User: The surface this minibinder covers is a patch made mostly of loops, on a lipocalin-like domain-containing protein from Flavobacteriaceae. How does the binder sit on it?

Target: MKSKFYILILILVTLSCNNDDDAQQNNDPTLNGSWSLVNVSGRLMGLDDDYDAGLITWTFNTETSQVIVSNLNVEFVVFDGLATGTYDYVLDSTNDIQTLTVENLTLDITTFENLQLILDEGIAADGFLLTFNK

Starting binder, 80 residues: SEEYLEGLSPEEKKKRRKFMKNLKKIFKLHRKNVKRLVKEFIEDVKKGKDPNEALKEMLSNLRKVTGMFFMLLEKLEAAQ

The predicted pose of the binder on its target:
Amino acid sequence: MKSKFYILILILVTLSCNNDDDAQQNNDPTLNGSWSLVNVSGRLMGLDDDYDAGLITWTFNTETSQVIVSNLNVEFVVFDGLATGTYDYVLDSTNDIQTLTVENLTLDITTFENLQLILDEGIAADGFLLTFNK
Amino acid sequence: SEEYLEGLSPEEKKKRRKFMKNLKKIFKLHRKNVKRLVKEFIEDVKKGKDPNEALKEMLSNLRKVTGMFFMLLEKLEAAQ
């Protein structure tokens, strides 16, 4: 690498890295906080259930590794996640795709953005896809 | 018919209507899923899939869908 070109790229990268670091630190999504479950879909069961924001919420505390679920759904459905309660979760980040384990659910994080979280419990087979909005 | 509601308080009528609504929903879902699995089987065979393999897949999926159907009925019963 040419020293003069690398110094210019390094300066631009540090400005972009400062923006990228700020974007990654400031704009990077955090699991911490409250997420509304807005859709559950399932291939095998032919599910595509929409929920109003606030009816079913998962509130993560990343310091304690606990999720507080408030499930106020009274409609009879195949699957709407977890019942109301407080659960310990494990986040495994050793692979390219992060995996969230809570109770009997093993959930791949397939979308993780500031305002949208999509968790995949095996939608290609017998499982469900959970779409959350923040 | 409304005869099954006779003599019930307004709150009991509401519970019986909700039970019947949920029961119909469970049966409607199962019927829809069975029809879809049969349709998928027929389409797979039309596209040249081995009929014995297509049948095995349909039966496997039908067994799973029927298991869920029974589970939903048990949940409805328990909610009484």

Reply: All structures and outcomes here are computed predictions, with no affinity measurements behind them. Two binder helices lie against the target's hydrophobic Leu44, Met45, Phe76 and Val78. The binder's Lys21 and Lys64 add salt bridges to the target's Glu75 and Asp126, respectively. Each step is made from, and compared with, the best design so far, called the reference.

User: What happens with L29M and N33Q in helix 1?

Reply: Binder Leu29 only grazes target Met45 and Val78, while binder Asn33 rests against Met45 and hydrogen-bonds to its backbone. The pair is predicted to bind worse. No reliable pose emerges. The longer glutamine may misplace the hydrogen bond, but neither change is tested alone.

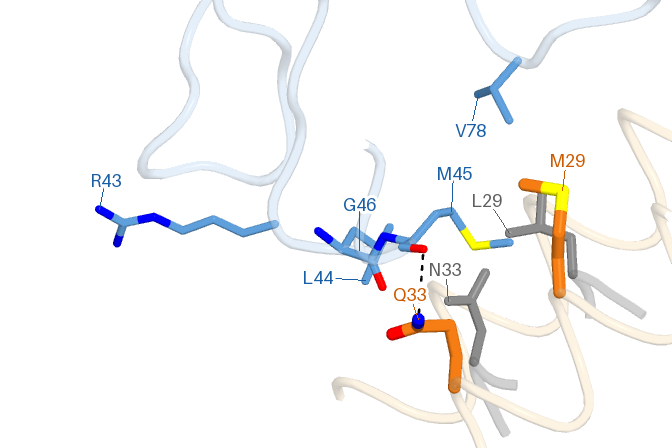
N33Q and L29M near target Arg43 to Gly46 and Val78, with old side chains gray, new ones orange and target residues blue. Only one of the repeated predictions is pictured each time, with dashes for its possible hydrogen bonds; the text goes by what most predictions agree on, which may be fewer bonds.

User: And N22A with R36Y, in the same helix?

Reply: The binder's Asn22 touches target Phe76, and its Arg36 hydrogen-bonds to the backbone of target Leu44. The result is a large predicted loss. The binder's placement becomes uncertain. Alanine offers less surface and tyrosine lacks arginine's flexible reach, so either could contribute.

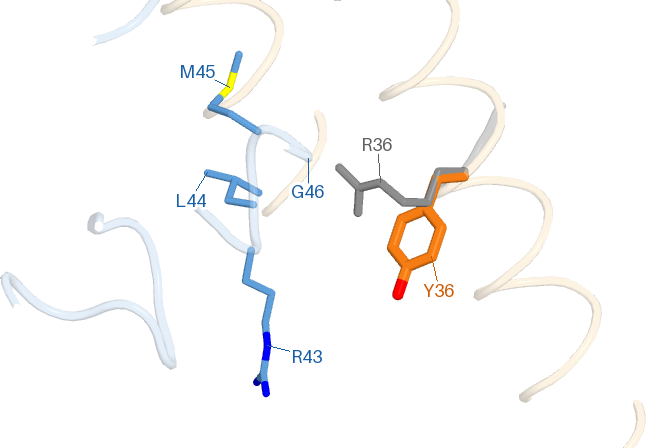
R36Y laid onto the reference pose, beside target Arg43 to Gly46.

User: What about M68W in helix 2?

Reply: Binder Met68 lies against target Met45 and Val78. The modelled interface improves greatly, and this becomes the reference. Tryptophan keeps those partners and also reaches target Phe128, so its broad ring probably fills this hydrophobic area more completely.

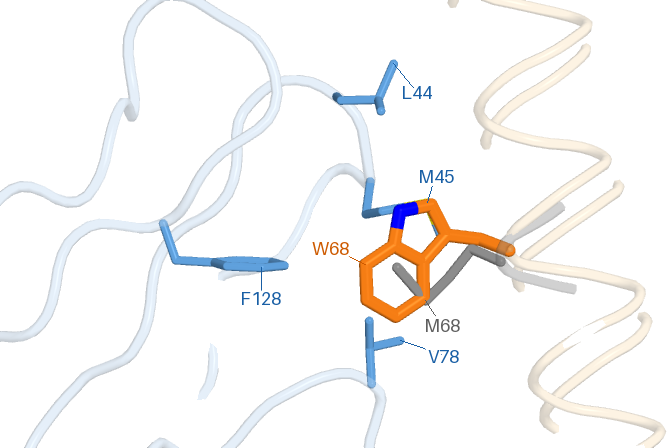
M68W among target Leu44, Met45, Val78 and Phe128.

User: How do N33L and L72I fare together?

Reply: Binder Asn33 bonds to the target's Met45 backbone, and Leu72, on binder helix 2, contacts target Phe76 and Val78. This variant comes out far behind in the prediction. It has no dependable pose. Leucine's side chain cannot hydrogen-bond, and isoleucine branches closer to the backbone, but this step cannot separate their effects.

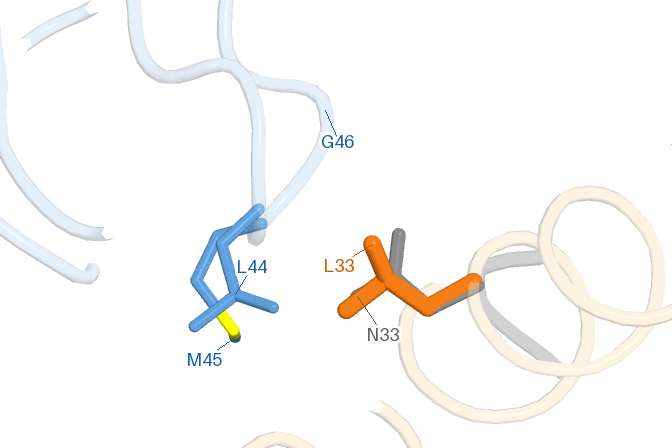
N33L overlaid on the reference pose near target Leu44, Met45 and Gly46.

User: What does L72H do?

Reply: Binder Leu72 meets the nonpolar side chains of target Phe76 and Val78. With histidine, the design is predicted to bind much worse. Its contacts cannot be trusted, but a polar ring plausibly suits these neighbours poorly, since burying it costs hydrogen bonds with water.

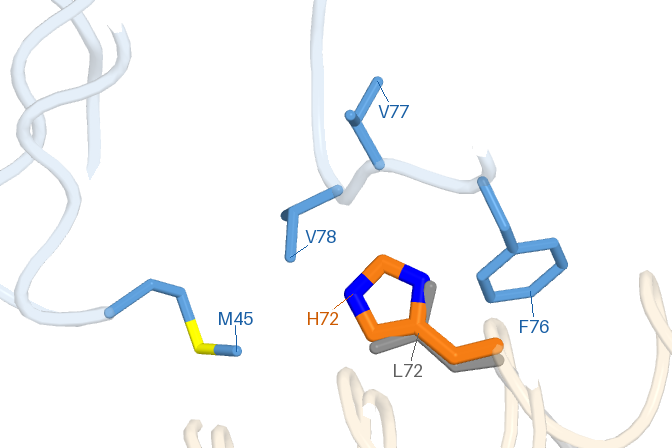
L72H laid onto the reference pose by target Met45, Phe76, Val77 and Val78.

User: What about N61D and V65I in helix 2?

Reply: Binder Asn61 and Val65 both touch target Leu44. Together the changes give a predicted gain, and both join Trp68 in the reference. Each still touches Leu44. Asp61 adds a salt bridge to target Arg43, despite lying near the like-charged target Asp126, and Ile65 extends to target Met45. The charge pairing, the extra packing or both may be responsible.

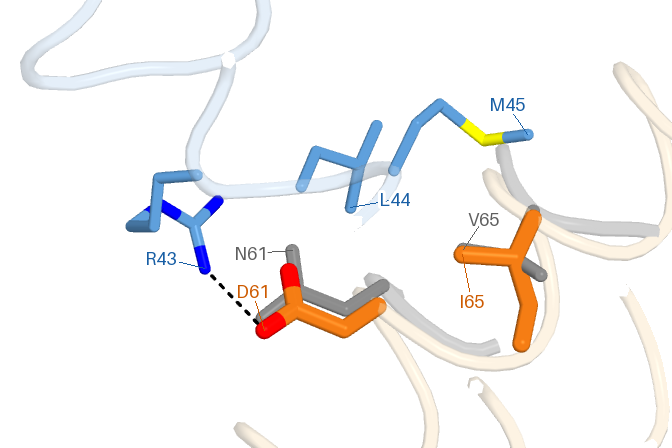
N61D and V65I beside target Arg43, Leu44 and Met45.

User: How does W68F compare?

Reply: Binder Trp68 spans target Met45, Val78 and Phe128. The modelled interface deteriorates sharply. Phenylalanine retains all those partners and even adds target Leu44, so the contacts do not explain the loss. An aromatic ring alone seems insufficient.

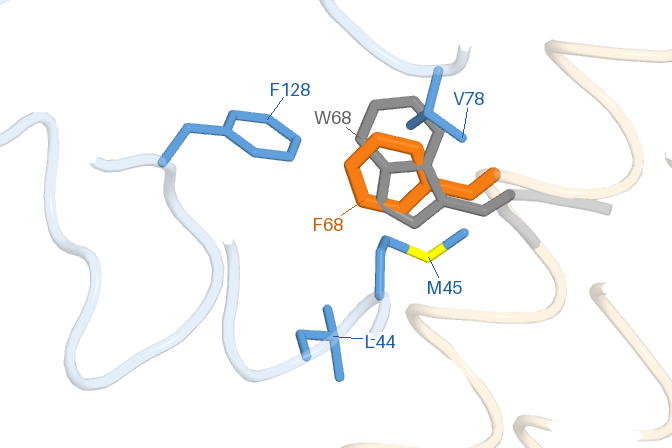
W68F among target Leu44, Met45, Val78 and Phe128.

User: And W68M, restoring the starting residue?

Reply: This again replaces the ring lying against target Met45, Val78 and Phe128. It comes out behind in the prediction, though by less than phenylalanine. Methionine now touches only Met45. Tryptophan's particular shape may be what matters, with a flexible chain a more tolerable substitute than a different rigid ring.

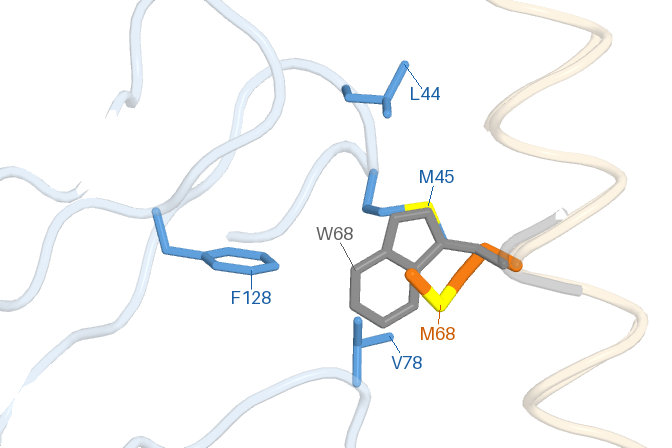
W68M with target Leu44, Met45, Val78 and Phe128.

User: What happens with K64L in helix 2?

Reply: Binder Lys64 lies along target Leu44 and Asp126, forming a salt bridge with the latter. The change is a predicted loss. Leucine keeps only Leu44. Elsewhere, binder Lys75 gains a hydrogen bond to the target's Val77 backbone, which apparently does not make up for the missing charge pair.

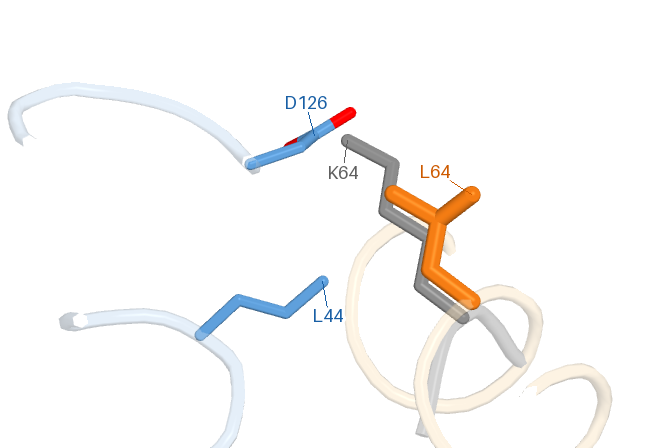
K64L beside target Leu44 and Asp126.

User: What does N33L do by itself?

Reply: Binder Asn33 both touches target Met45 and bonds to its backbone. The leucine variant is predicted to bind far worse. No clear binding arrangement emerges. Leucine is similar in size but has no amide, which points to the hydrogen bond as the likely missing feature.

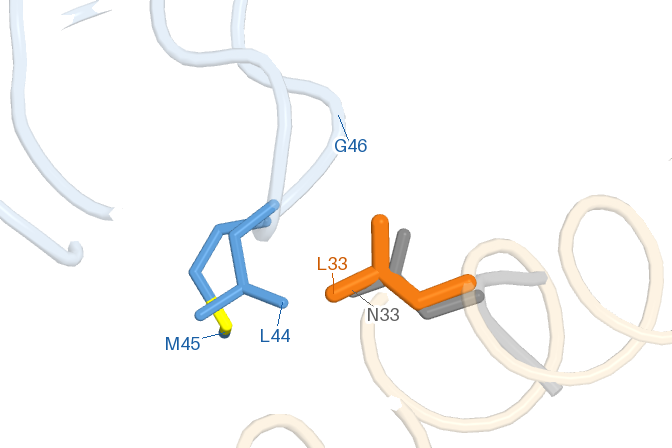
N33L placed on the reference pose next to target Leu44, Met45 and Gly46.

User: And L37G in helix 1?

Reply: Binder Leu37 makes no consistent contact with the target. The predicted loss is large. The pose becomes unreliable, and lost contacts cannot account for that. Glycine may destabilize the helix or remove packing that supports nearby interface residues.

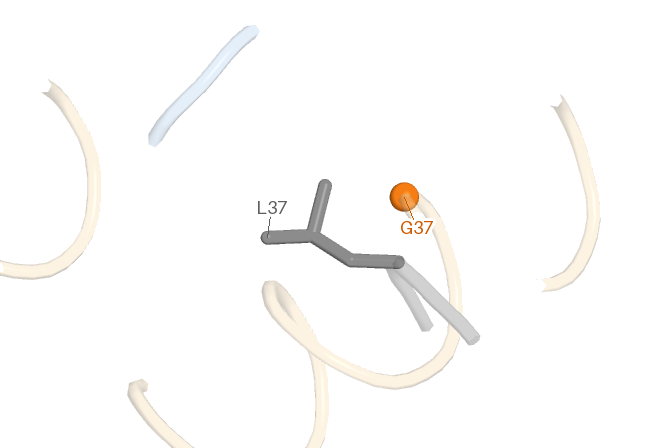
L37G, with no target residue close enough to be drawn.

User: How about W68D?

Reply: Binder Trp68 covers the target's Met45, Val78 and Phe128. Aspartate comes out far behind in the prediction. It keeps Val78 and forms a salt bridge with target Arg43, while the interface shifts. Binder Met71, Leu72 and Ala79 gain contacts with target Val78, Val77 and Phe76, respectively. Meanwhile, binder Lys21 loses target Glu75, and binder Lys25 and Ile26 lose their hydrogen bond and packing with Phe76. A small charged group probably cannot replace the ring's hydrophobic fit.

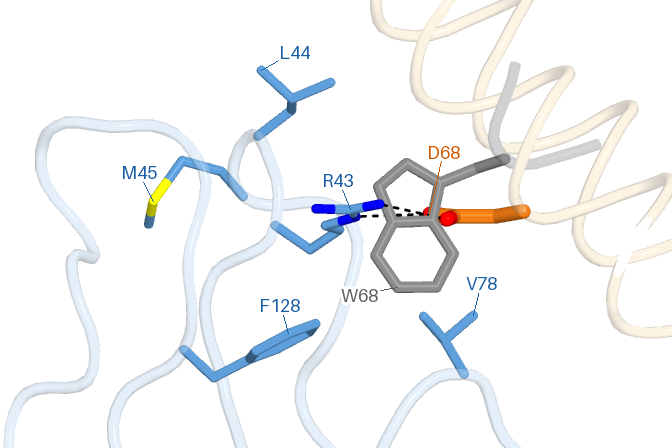
W68D among target Arg43, Leu44, Met45, Val78 and Phe128.

User: What follows from S60D with D61L in helix 2?

Reply: Binder Ser60 has no regular target partner. Binder Asp61 pairs with target Arg43 and touches Leu44, close to Asp126. The modelled interface deteriorates greatly, and no pose can be assigned with confidence. Leucine cannot form the salt bridge, though the new charge at position 60 could also matter.

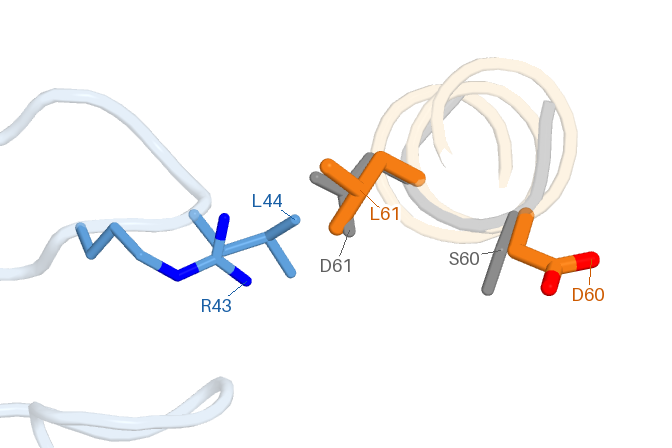
D61L and S60D laid onto the reference pose near target Arg43 and Leu44.

User: What about N33H?

Reply: This replaces the binder amide that bonds to the target's Met45 backbone. The design is predicted to bind much worse, with its placement unresolved. Histidine can form hydrogen bonds, so the position seems to need asparagine's size and geometry as well as polarity.

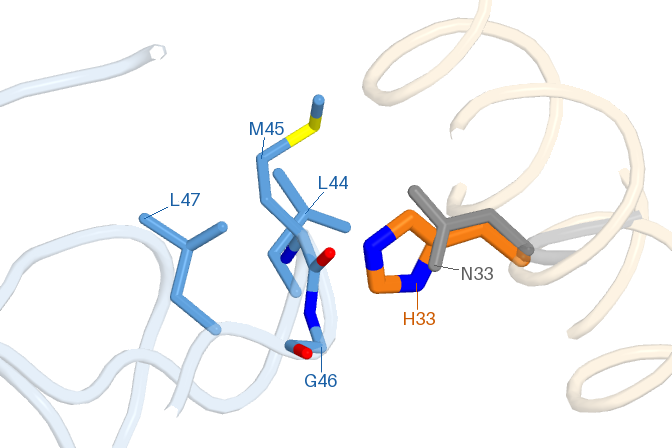
N33H overlaid on the reference pose beside target Leu44 to Leu47.

User: And N33V together with R36F?

Reply: Binder Asn33 and Arg36 bond to the target backbone at Met45 and Leu44, respectively. A large predicted loss follows. There is no trustworthy pose, but neither new side chain can make those bonds. That fits the other Asn33 replacements, while leaving the contribution of R36F unknown.

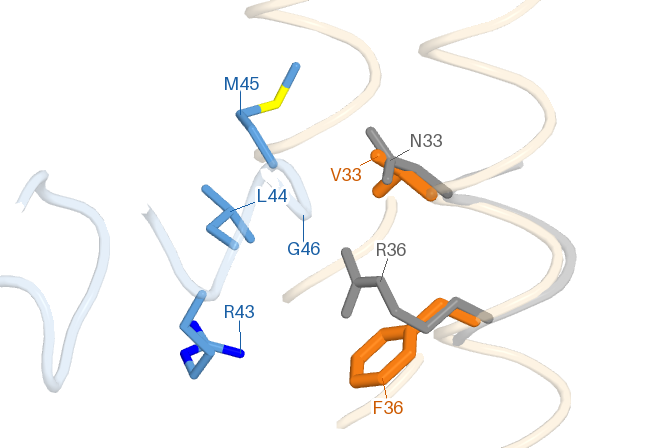
R36F and N33V placed on the reference pose by target Arg43 to Gly46.

User: What does L76D do?

Reply: Leu76, near the end of binder helix 2, touches target Phe76. The prediction is essentially unchanged, and the reference keeps leucine. Aspartate still contacts Phe76, perhaps because this position is exposed enough for its charge to stay in water.

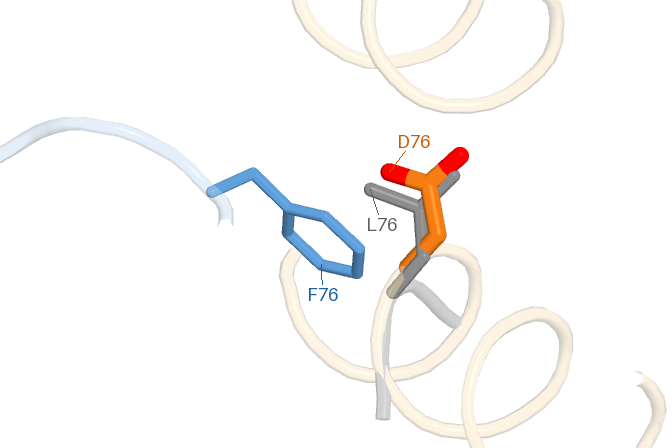
L76D beside target Phe76.

User: How does L37F fare?

Reply: Binder Leu37 has no lasting contact with the target. The variant is predicted to bind better and becomes the reference. Phenylalanine reaches target Leu44, probably adding hydrophobic contact while preserving the support that glycine cannot give.

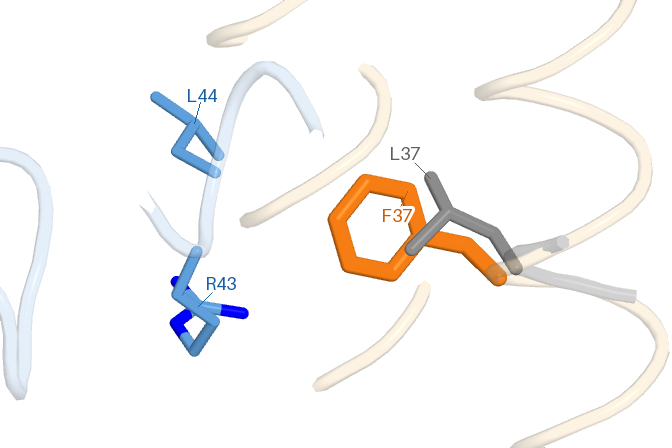
L37F near target Arg43 and Leu44.

User: What about K25Q in helix 1?

Reply: Binder Lys25 hydrogen-bonds to the backbone of target Phe76. The two designs come out about level in the prediction, so lysine stays. Glutamine only brushes Phe76, suggesting that this hydrogen bond contributes little.

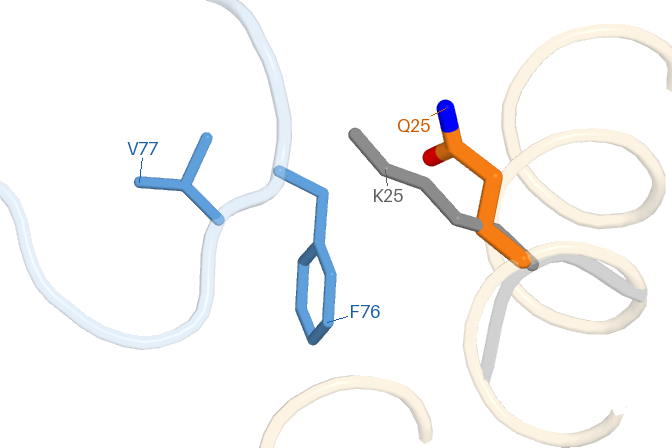
K25Q beside target Phe76 and Val77.

User: Which design is best overall?

Reply: The one carrying L37F, N61D, V65I and M68W. It is predicted to bind far better than the start, and its interface is modelled with confidence.

Its sequence: SEEYLEGLSPEEKKKRRKFMKNLKKIFKLHRKNVKRFVKEFIEDVKKGKDPNEALKEMLSDLRKITGWFFMLLEKLEAAQ

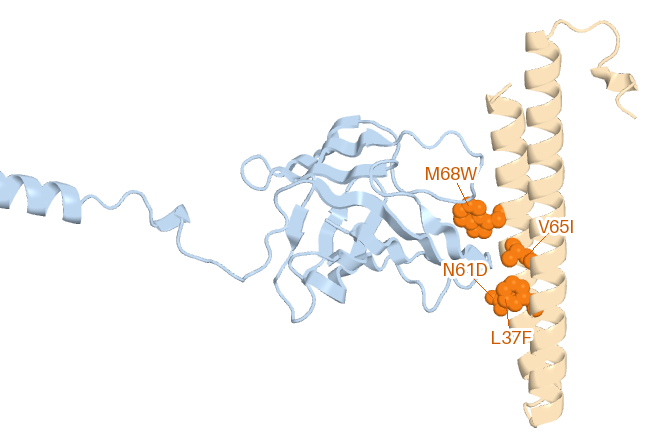
The whole final complex, with the target pale blue, the binder pale orange and side chains that differ from the start as orange spheres.

User: What does this target want from a binder?

Reply: The predictions favor closely fitted hydrophobic side chains over its loops. On the binder, that means Trp68 against target Met45, Val78 and Phe128, Leu72 against target Phe76 and Val78, and Phe37 against target Leu44.

They also favor specific polar partners: binder Asn33 for the target's Met45 backbone, and binder Lys64 for target Asp126. Binder Asp61 and Ile65 are supported as a pair, reaching target Arg43 and Met45, respectively. Binder Arg36 bonds to the target's Arg43 and Leu44 backbone in the final model, although no step isolates its value.

Binder positions 25 and 76 tolerate the changes tried. The predictions argue against replacing the binder's Asn33 or Trp68, even with similar residues, and against leucine at 64, histidine at 72 or glycine at 37.